The binder, a nanobody, covers a surface near the C-terminus of a thioredoxin family protein from Cognatishimia. That surface takes in a helix, the neighbouring strand region and the tail of the chain, and it mixes nonpolar side chains with charged ones. The structures and binding effects described here are all computed, and nothing has been measured.

Target sequence, possibly one domain of the protein: MNRRDFMLLTAAVSTVPALGYASVDYTKGLIEKHLAAGDTVYVDFKTDWCSTCRAMARRLDVLREENPAYDKHIVFIDVDFDRWGGSSLTKKWNVPSRSTHIVLKGDQELGRVYAKSSARAIGGLLDIALEAATATS

Starting nanobody: QVQLVESGGGLVQAGGTLKLSCAASGSISSIDNMAWYRQAPGKQRELVASIFSNGPKLYADSVKGRFTISKDNAENTLYLRMNSLKPEDTAVYYCKAIEFTGYDADTYWGQGTQVTVSS

In silico complex, binder last:
């Protein structure tokens, strides 16, 4: 039994926008493990209630979709600042606030963006992460 | 606003050496990242070498061991010394700088200098 009217209705309901790009939620030692492995790590210090954090994450997701090289070479880690603010992680890297993205490799910070969601800010940070991840000393 | 001007390109035989310069219109001591990119005809622009203000120098695999990136903060100039040049190094070479200002990232590009390596 093939009902064209019913099938058209069900087809129209099936279109759902893609979700954001996957990142790994920070647990104790996760960033340190990746850095020891030689990975380049892009860290998003955020909270769920923060509108600026969401704007920065949306910009990041758009840029990652536009250039698949970012996901191939960069490790993306989300840090819940409500849980990890004031921890040894945030003290080590001097991160006093949510709405902070930083790029790390080895024992060094390569750049950061605070409270800006422009394509230039987030894109500039992604580009130095990609440089660090795809070139060697 | 920083302006970048490349120089030192030209025609050289395979196995030769060139030194590229990128003169900045302002201080480079506070610039977070400077890099050399290149673009050969019909190809995408690719990273050659990168230098960070905190010291790291990084190279594409294709040039590692042959090319050296450096900068002189007093002269506000970025350099690329290219040794053992190959025909596949033929490209327009571009200087790039990125400065994080606490509210945005400002990216600057030079206009490029042609390097041609003959066999």
């Amino acid at each position: 039994m093939n009902r064209r009217d019913f099938m058209l209705l069900t087809a129209a309901v099936s279109t759902v926008p893609a979700l954001g790009y996957a990142s790994v939620d920070y647990t104790k030692g996760l960033i340190e493990k990746h850095l020891a492995a030689g990975d380049t790590v892009y860290v998003d210090f955020k909270t769920d209630w923060c509108s600026t954090c969401r704007a920065m994450a949306r910009r990041l997701d758009v840029l990652r979709e536009e250039n698949p090289a970012y996901d191939k070479h960069i490790v993306f880690i989300d840090v819940d600042f409500d849980r990890w603010g004031g921890s040894s992680l945030t003290k080590k890297w001097n991160v006093p606030s949510r709405s902070t993205h930083i790029v790390l490799k080895g024992d060094q910070e390569l750049g950061r963006v605070y409270a800006k969601s422009s394509a230039r800010a987030i894109g500039g940070l992604l580009d130095i992460a990609l440089e660090a991840a795809t070139a060697t000393s | 606003q920083v302006q970048l001007v490349e120089s030192g390109g030209g025609l050289v035989q395979a196995g030769g050496t060139l030194k590229l310069s990128c003169a900045a219109s302002g201080s480079i001591s506070s610039i977070d990242n400077m890099a050399w990119y290149r673009q050969a005809p019909g190809k995408q622009r690719e990273l050659v070498a990168s230098i960070f203000s905190n010291g790291p120098k990084l190279y594409a695999d294709s040039v590692k061991g042959r090319f050296t990136i450096s900068k002189d903060n007093a002269e506000n100039t970025l350099y690329l010394r290219m040794n053992s040049l190959k025909p596949e190094d033929t490209a327009v070479y571009y200087c790039k700088a990125i400065e994080f200002t606490g509210y945005d990232a400002d990216t600057y590009w030079g206009q490029g200098t042609q390097v041609t390596v003959s066999s």

Residues are numbered sequentially along each chain, without an antibody numbering scheme. Each mutant is made from the best design so far, called the current lead, and compared with it.

What does F100H, in the nanobody's CDR3, do to the starting design?

Result: Predicted affinity falls sharply. Phe100 lies against target Val113, Gly124, Leu125 and Ile128, a nonpolar patch where strand meets helix. With histidine there, the complex cannot be modelled reliably. The smaller, more polar ring is probably a poor match for this surface, and Phe100 stays.

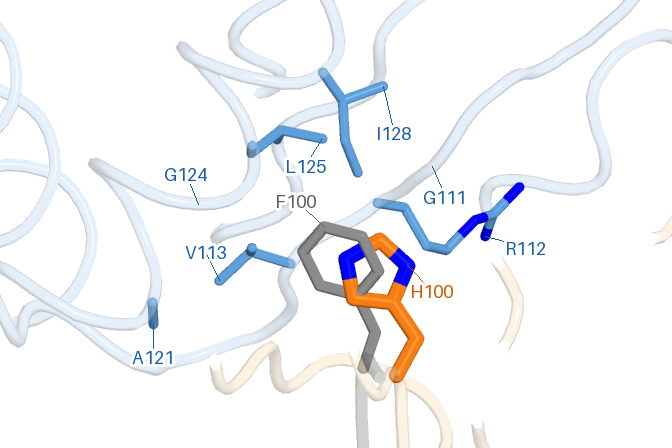
F100H near target Val113, Gly124, Leu125 and Ile128, with the old side chain in gray, the new one in orange and target residues in blue. Here and below, any dashes link polar atoms that lie close in one sampled model; a bond that most other predictions lack is treated as absent in the text.

How does G102N, also in CDR3, compare?

Result: Predicted affinity rises, and this mutant becomes the current lead. Gly102 only grazes target Tyr114, and Asn102 only grazes Lys116, so direct contacts do not explain the gain. Elsewhere, the backbone of binder Ala105 gains a hydrogen bond to target Arg120, while binder Asn54 and Asp104 lose theirs to the Glu109 backbone and Ser118, respectively. Replacing a flexible glycine may change how the loop settles.

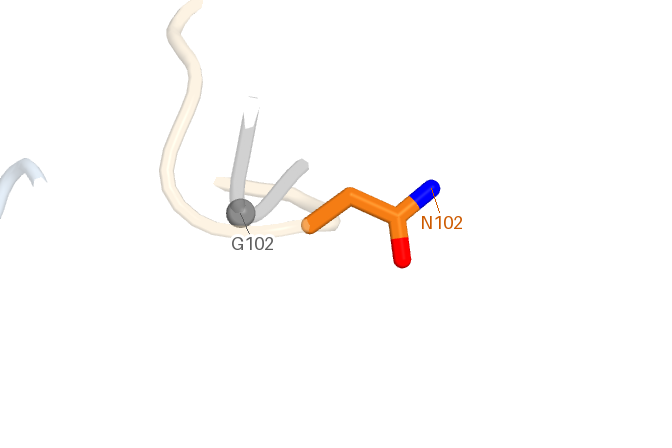
G102N, with no target residue close enough to be drawn.

What happens with K57T in CDR2?

Result: There is a large fall in predicted affinity. Lys57 merely brushes Thr136 and Ser137 in the target's tail, yet the threonine mutant has no dependable binding mode. Such faint contacts cannot account for the loss, though a β-branched residue might disturb the local backbone. The lead keeps Lys57.

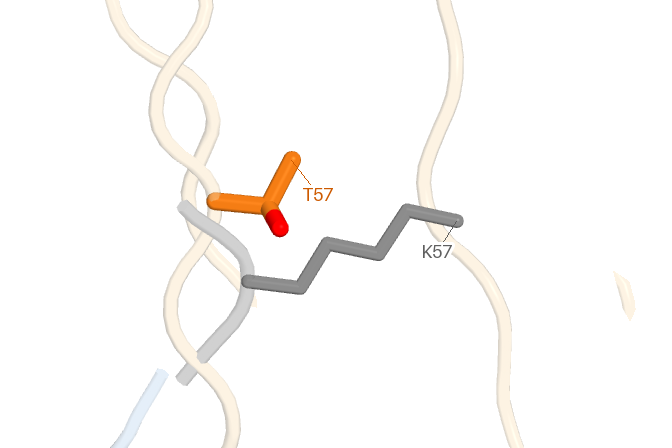
K57T, with no target residue near enough to appear.

What is the effect of D106G in CDR3?

Result: Predicted affinity falls steeply, so Asp106 is retained. In the current lead, its carboxylate forms a salt bridge with Arg120 on the target helix. Glycine has no charge to offer and makes the backbone more flexible. Either change could explain why the mutant's placement on the target becomes uncertain.

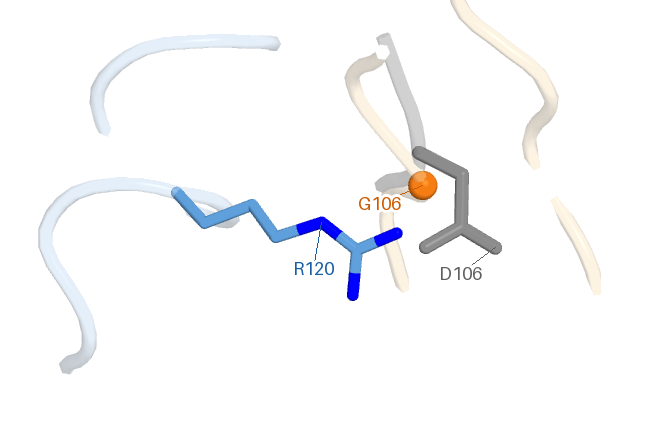
D106G beside target Arg120.

How does the nanobody respond to L58Y in CDR2?

Result: This mutant's predicted affinity falls far below the lead's. Leu58 rests on target Ala132, Ala135 and Thr136, where the helix runs into the tail. These small side chains suit a compact nonpolar partner, and tyrosine's long, rigid ring may not fit among them. No trustworthy complex emerges, and leucine stays.

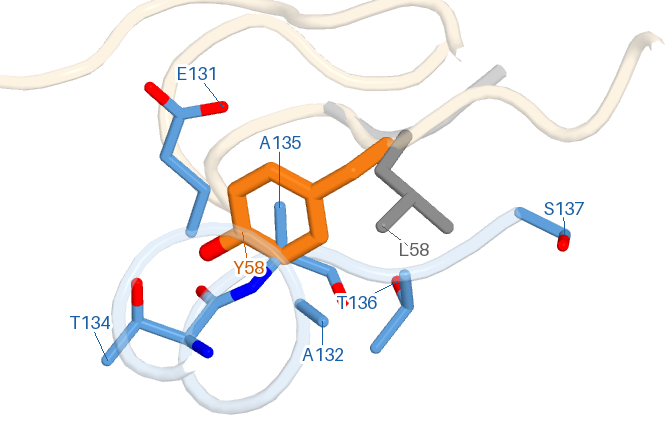
L58Y laid onto the earlier design's pose, near target Ala132, Ala135 and Thr136.

What follows from Y103D in CDR3?

Result: Predicted affinity falls heavily. Tyr103 lies against target Arg112 and Tyr114, and its backbone hydrogen-bonds to that of Tyr114. The aspartate mutant finds no convincing position on the target. A short, charged side chain probably cannot replace the broad face of a ring, even with an arginine nearby. The substitution is dropped.

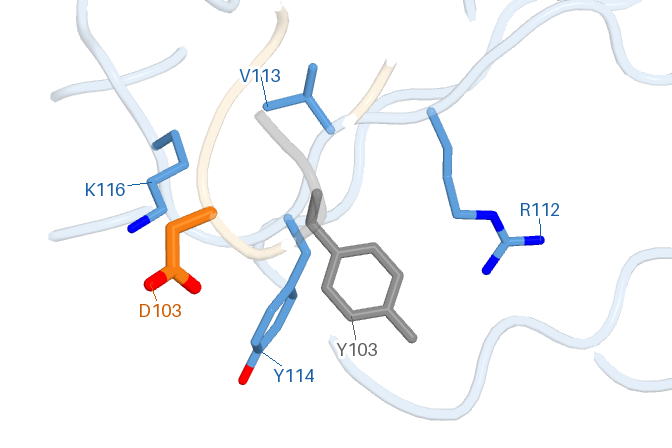
Y103D overlaid on the earlier design's pose, with target Arg112, Val113, Tyr114 and Lys116.

What does I98R do in CDR3?

Result: It brings a steep fall in predicted affinity, and the lead is unchanged. Ile98 makes a nonpolar contact with Ile128 on the target helix. Arginine would put a long, charged group against that surface, where it would probably give up water without adequate compensation. The model no longer settles on a clear complex.

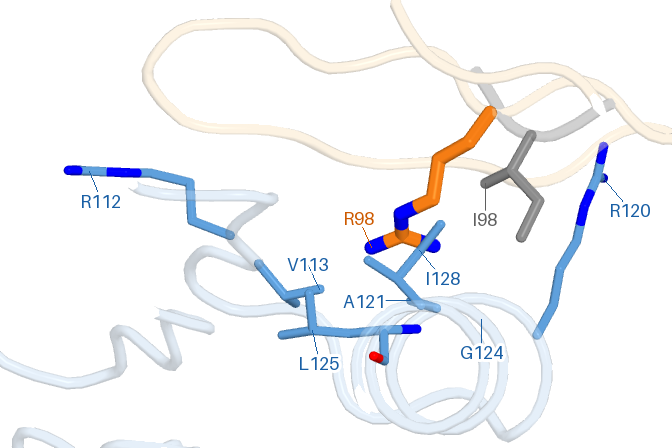
I98R with target residues including Arg120, Gly124, Leu125 and Ile128.

How does D104I, further along CDR3, fare?

Result: Predicted affinity falls by a wide margin, so the aspartate stays. In the current lead, Asp104 only skims target Lys116, Ser118 and Ala121, although it hydrogen-bonds to the latter two in the starting design. The isoleucine mutant cannot be placed with confidence. The lead's light contacts explain little, but a nonpolar side chain may be ill suited to this polar, positively charged edge.

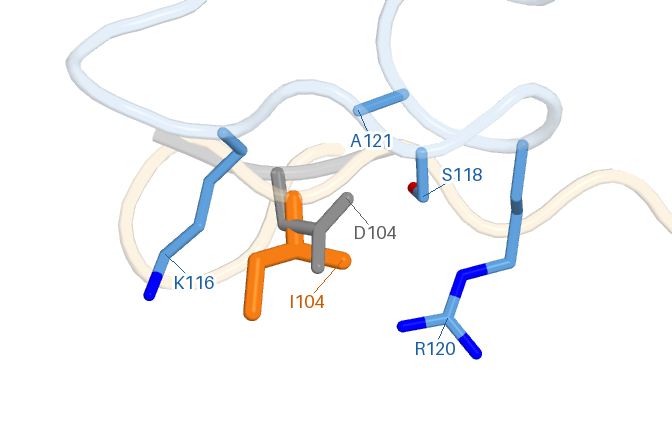
D104I near target Lys116, Ser118, Arg120 and Ala121.

What comes of Y59T in CDR2?

Result: Predicted affinity again falls a long way. Tyr59 meets target Thr136 through a hydrogen bond between their backbones. Threonine could in principle make the same bond, so that contact does not explain why the modelled complex becomes unreliable. Perhaps the ring supports this stretch of the nanobody from within. Tyr59 is kept.

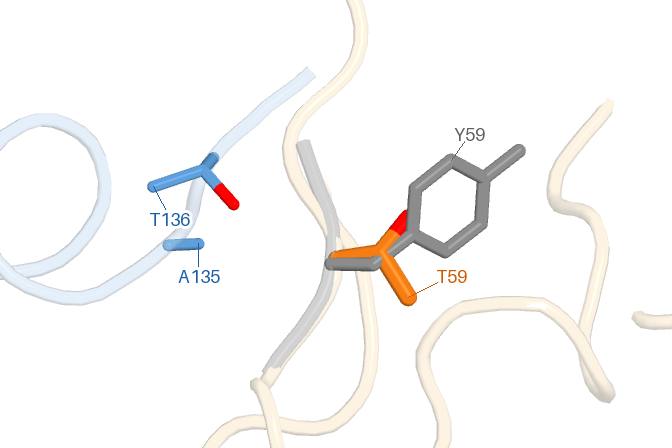
Y59T superimposed on the earlier design's pose, beside target Ala135 and Thr136.

What about S50Y, at the base of CDR2?

Result: The fall in predicted affinity is large, and serine remains. Ser50 sits against target Glu131 and hydrogen-bonds to it. In the starting design, binder Asn33, Tyr37 and Lys96 also bond to this glutamate, making a crowded polar cluster. Tyrosine keeps a hydroxyl but carries it on a much bulkier side chain, which probably has no room here. The mutant yields no credible binding arrangement.

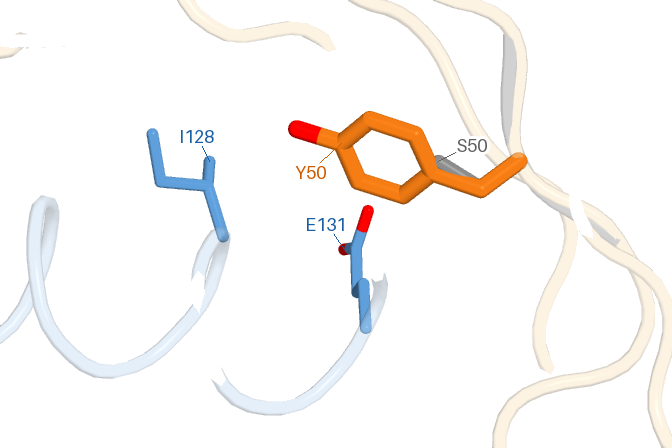
S50Y placed on the earlier design's pose, near target Ile128 and Glu131.

How does P56L in CDR2 change things?

Result: Predicted affinity rises, and the new lead carries P56L/G102N. Pro56 has no consistent target contact in the preceding lead, whereas Leu56 just reaches target Leu110. A longer nonpolar side chain suits that leucine, but the contact is light. Release from proline's backbone constraint may also contribute.

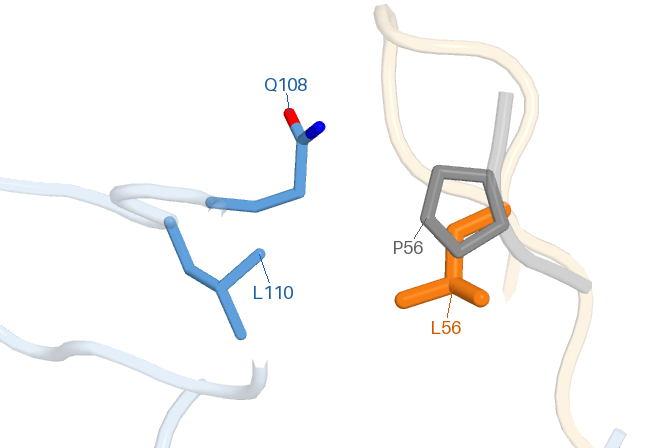
P56L beside target Gln108 and Leu110.

What does T107F do in CDR3?

Result: Predicted affinity is essentially unchanged, and the lead keeps threonine. Thr107 hardly reaches target Gly124, while Phe107 lies against both Gly124 and Arg120. Hydrogen bonds also appear from the backbone of binder Asn102 to target Lys116, and from binder Asp104 to Ser118 and the Ala121 backbone. However, binder Tyr103 stops resting on target Tyr114. The gains and the loss may offset each other, so a fuller interface is not necessarily a better one.

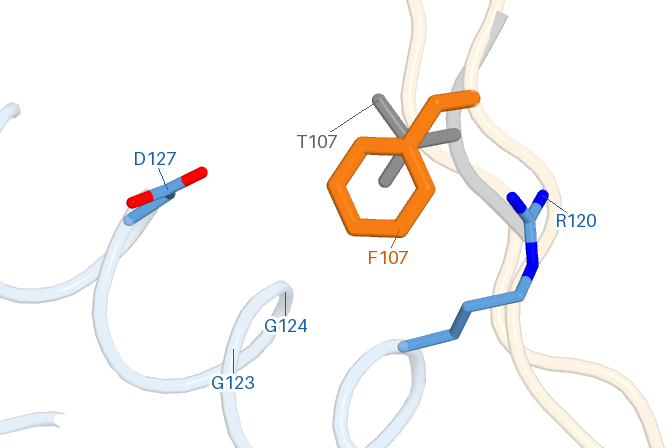
T107F with target Arg120, Gly123, Gly124 and Asp127.

How does N102D compare with the current lead?

Result: Predicted affinity holds about level, and Asn102 stays. Both side chains only brush target Lys116, so the added negative charge makes no salt bridge. The backbone of binder Thr101 gains a hydrogen bond to Lys116, and binder Asp104 bonds to Ser118 and lies against Arg120, while Tyr103 loses its packing on target Tyr114. Since asparagine and aspartate perform alike, their shared shape may matter more here than charge.

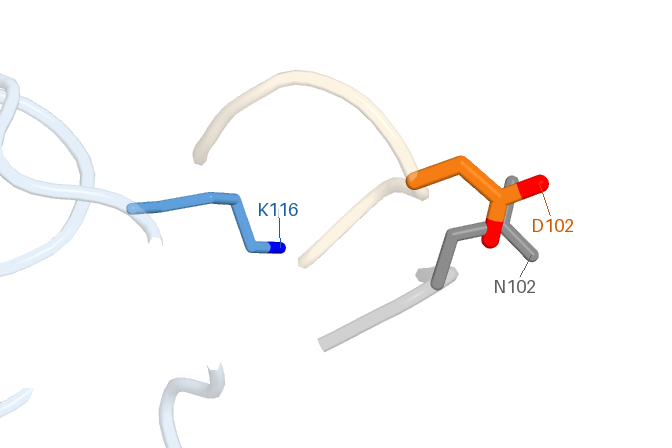
N102D next to target Lys116.

What is the effect of A35R in CDR1?

Result: Predicted affinity falls markedly, and the substitution is discarded. Ala35 lies at the fringe of contact with target Glu131. An arginine might seem a natural partner for that acid, but the mutant has no well-defined position on the target. Glu131 already has several polar partners, and a long side chain probably crowds them.

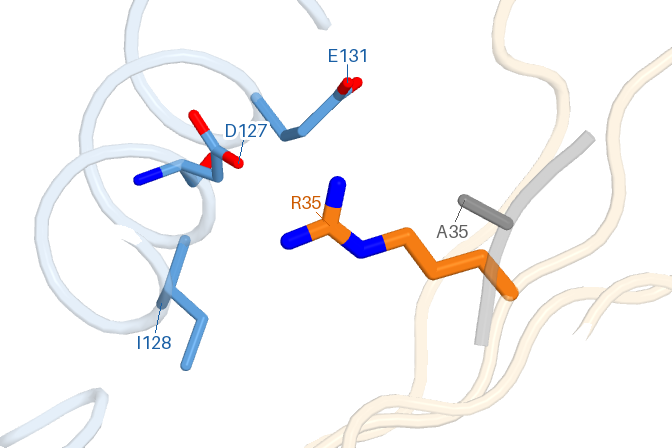
A35R near target Asp127, Ile128 and Glu131.

What happens with Y103H in CDR3?

Result: There is little change in predicted affinity, so tyrosine stays. His103 rests on target Arg112, Val113 and Tyr114, just as Tyr103 does in the current lead. The backbone hydrogen bond to Tyr114 disappears, and binder Asp104 gains one to Ser118. Taken with Y103D, this suggests that a flat ring serves the position and that tyrosine's hydroxyl is dispensable.

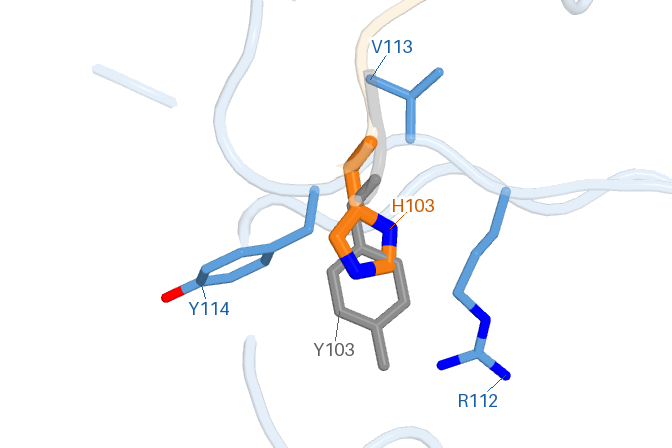
Y103H against target Arg112, Val113 and Tyr114.

How does I98L in CDR3 fare?

Result: Predicted affinity rises, and the substitution is carried forward. Ile98 contacts target Ile128, whereas Leu98 lies against Gly124, one helical turn away. Unlike arginine, leucine keeps the position nonpolar, and its different branching may fit the flat spot that glycine leaves on the helix. Binder Asp104 also gains hydrogen bonds to Ser118 and the Ala121 backbone and packs against Arg120, while Tyr103 loses its packing on target Tyr114. Similar shifts occur in mutants that show no gain, so they are unlikely to be the whole explanation.

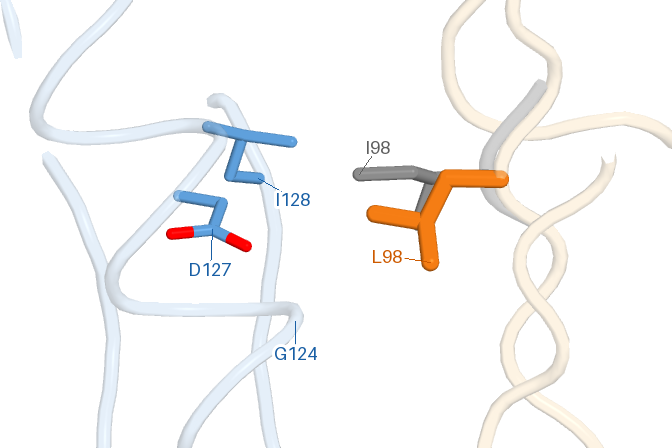
I98L with target Gly124, Asp127 and Ile128.

The best design overall is P56L/I98L/G102N. Its predicted affinity is far above that of the starting nanobody, and its interface is modelled with confidence.

Final sequence: QVQLVESGGGLVQAGGTLKLSCAASGSISSIDNMAWYRQAPGKQRELVASIFSNGLKLYADSVKGRFTISKDNAENTLYLRMNSLKPEDTAVYYCKALEFTNYDADTYWGQGTQVTVSS

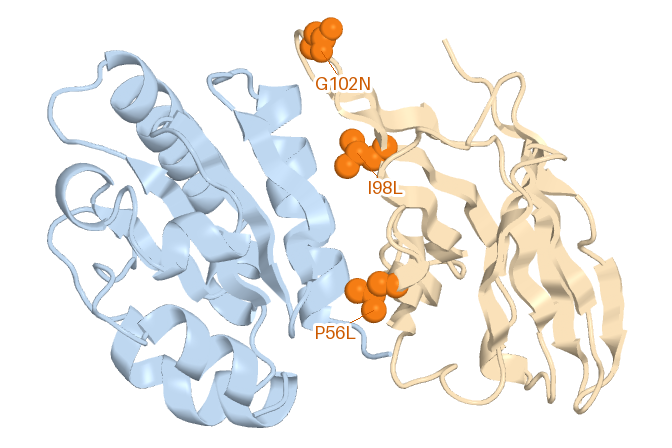
The whole final complex, with the target in pale blue, the binder in pale orange and the side chains that differ from the start as orange spheres.

For this target, the predictions favor nonpolar cover over the helix and strand, bordered by well-placed polar groups. Binder Phe100 covers target Val113, Gly124, Leu125 and Ile128, with Leu98 beside it on Gly124. Binder Phe52 and Leu56 cover target Leu110, and the compact Leu58 fits the end of the helix, while the backbone of Tyr59 and the side chain of Lys64 hold the target's tail.

Two target charges organize the polar contacts. Glu131 takes a salt bridge from binder Lys96 and hydrogen bonds from Asn33, Tyr37 and Ser50, and the models prefer small side chains at binder positions 35 and 50. Arg120 pairs with binder Asp106, with Asp104 bonding to target Ser118 nearby. In the same loop, the predictions favor asparagine or aspartate at 102 and a ring at 103.

The changes they disfavor are added polarity or charge on the nonpolar patch, extra bulk around Glu131 or at binder position 58, and removal of either aspartate near Arg120. They also favor keeping binder Lys57 and Tyr59, although neither side chain makes a substantial contact with the target.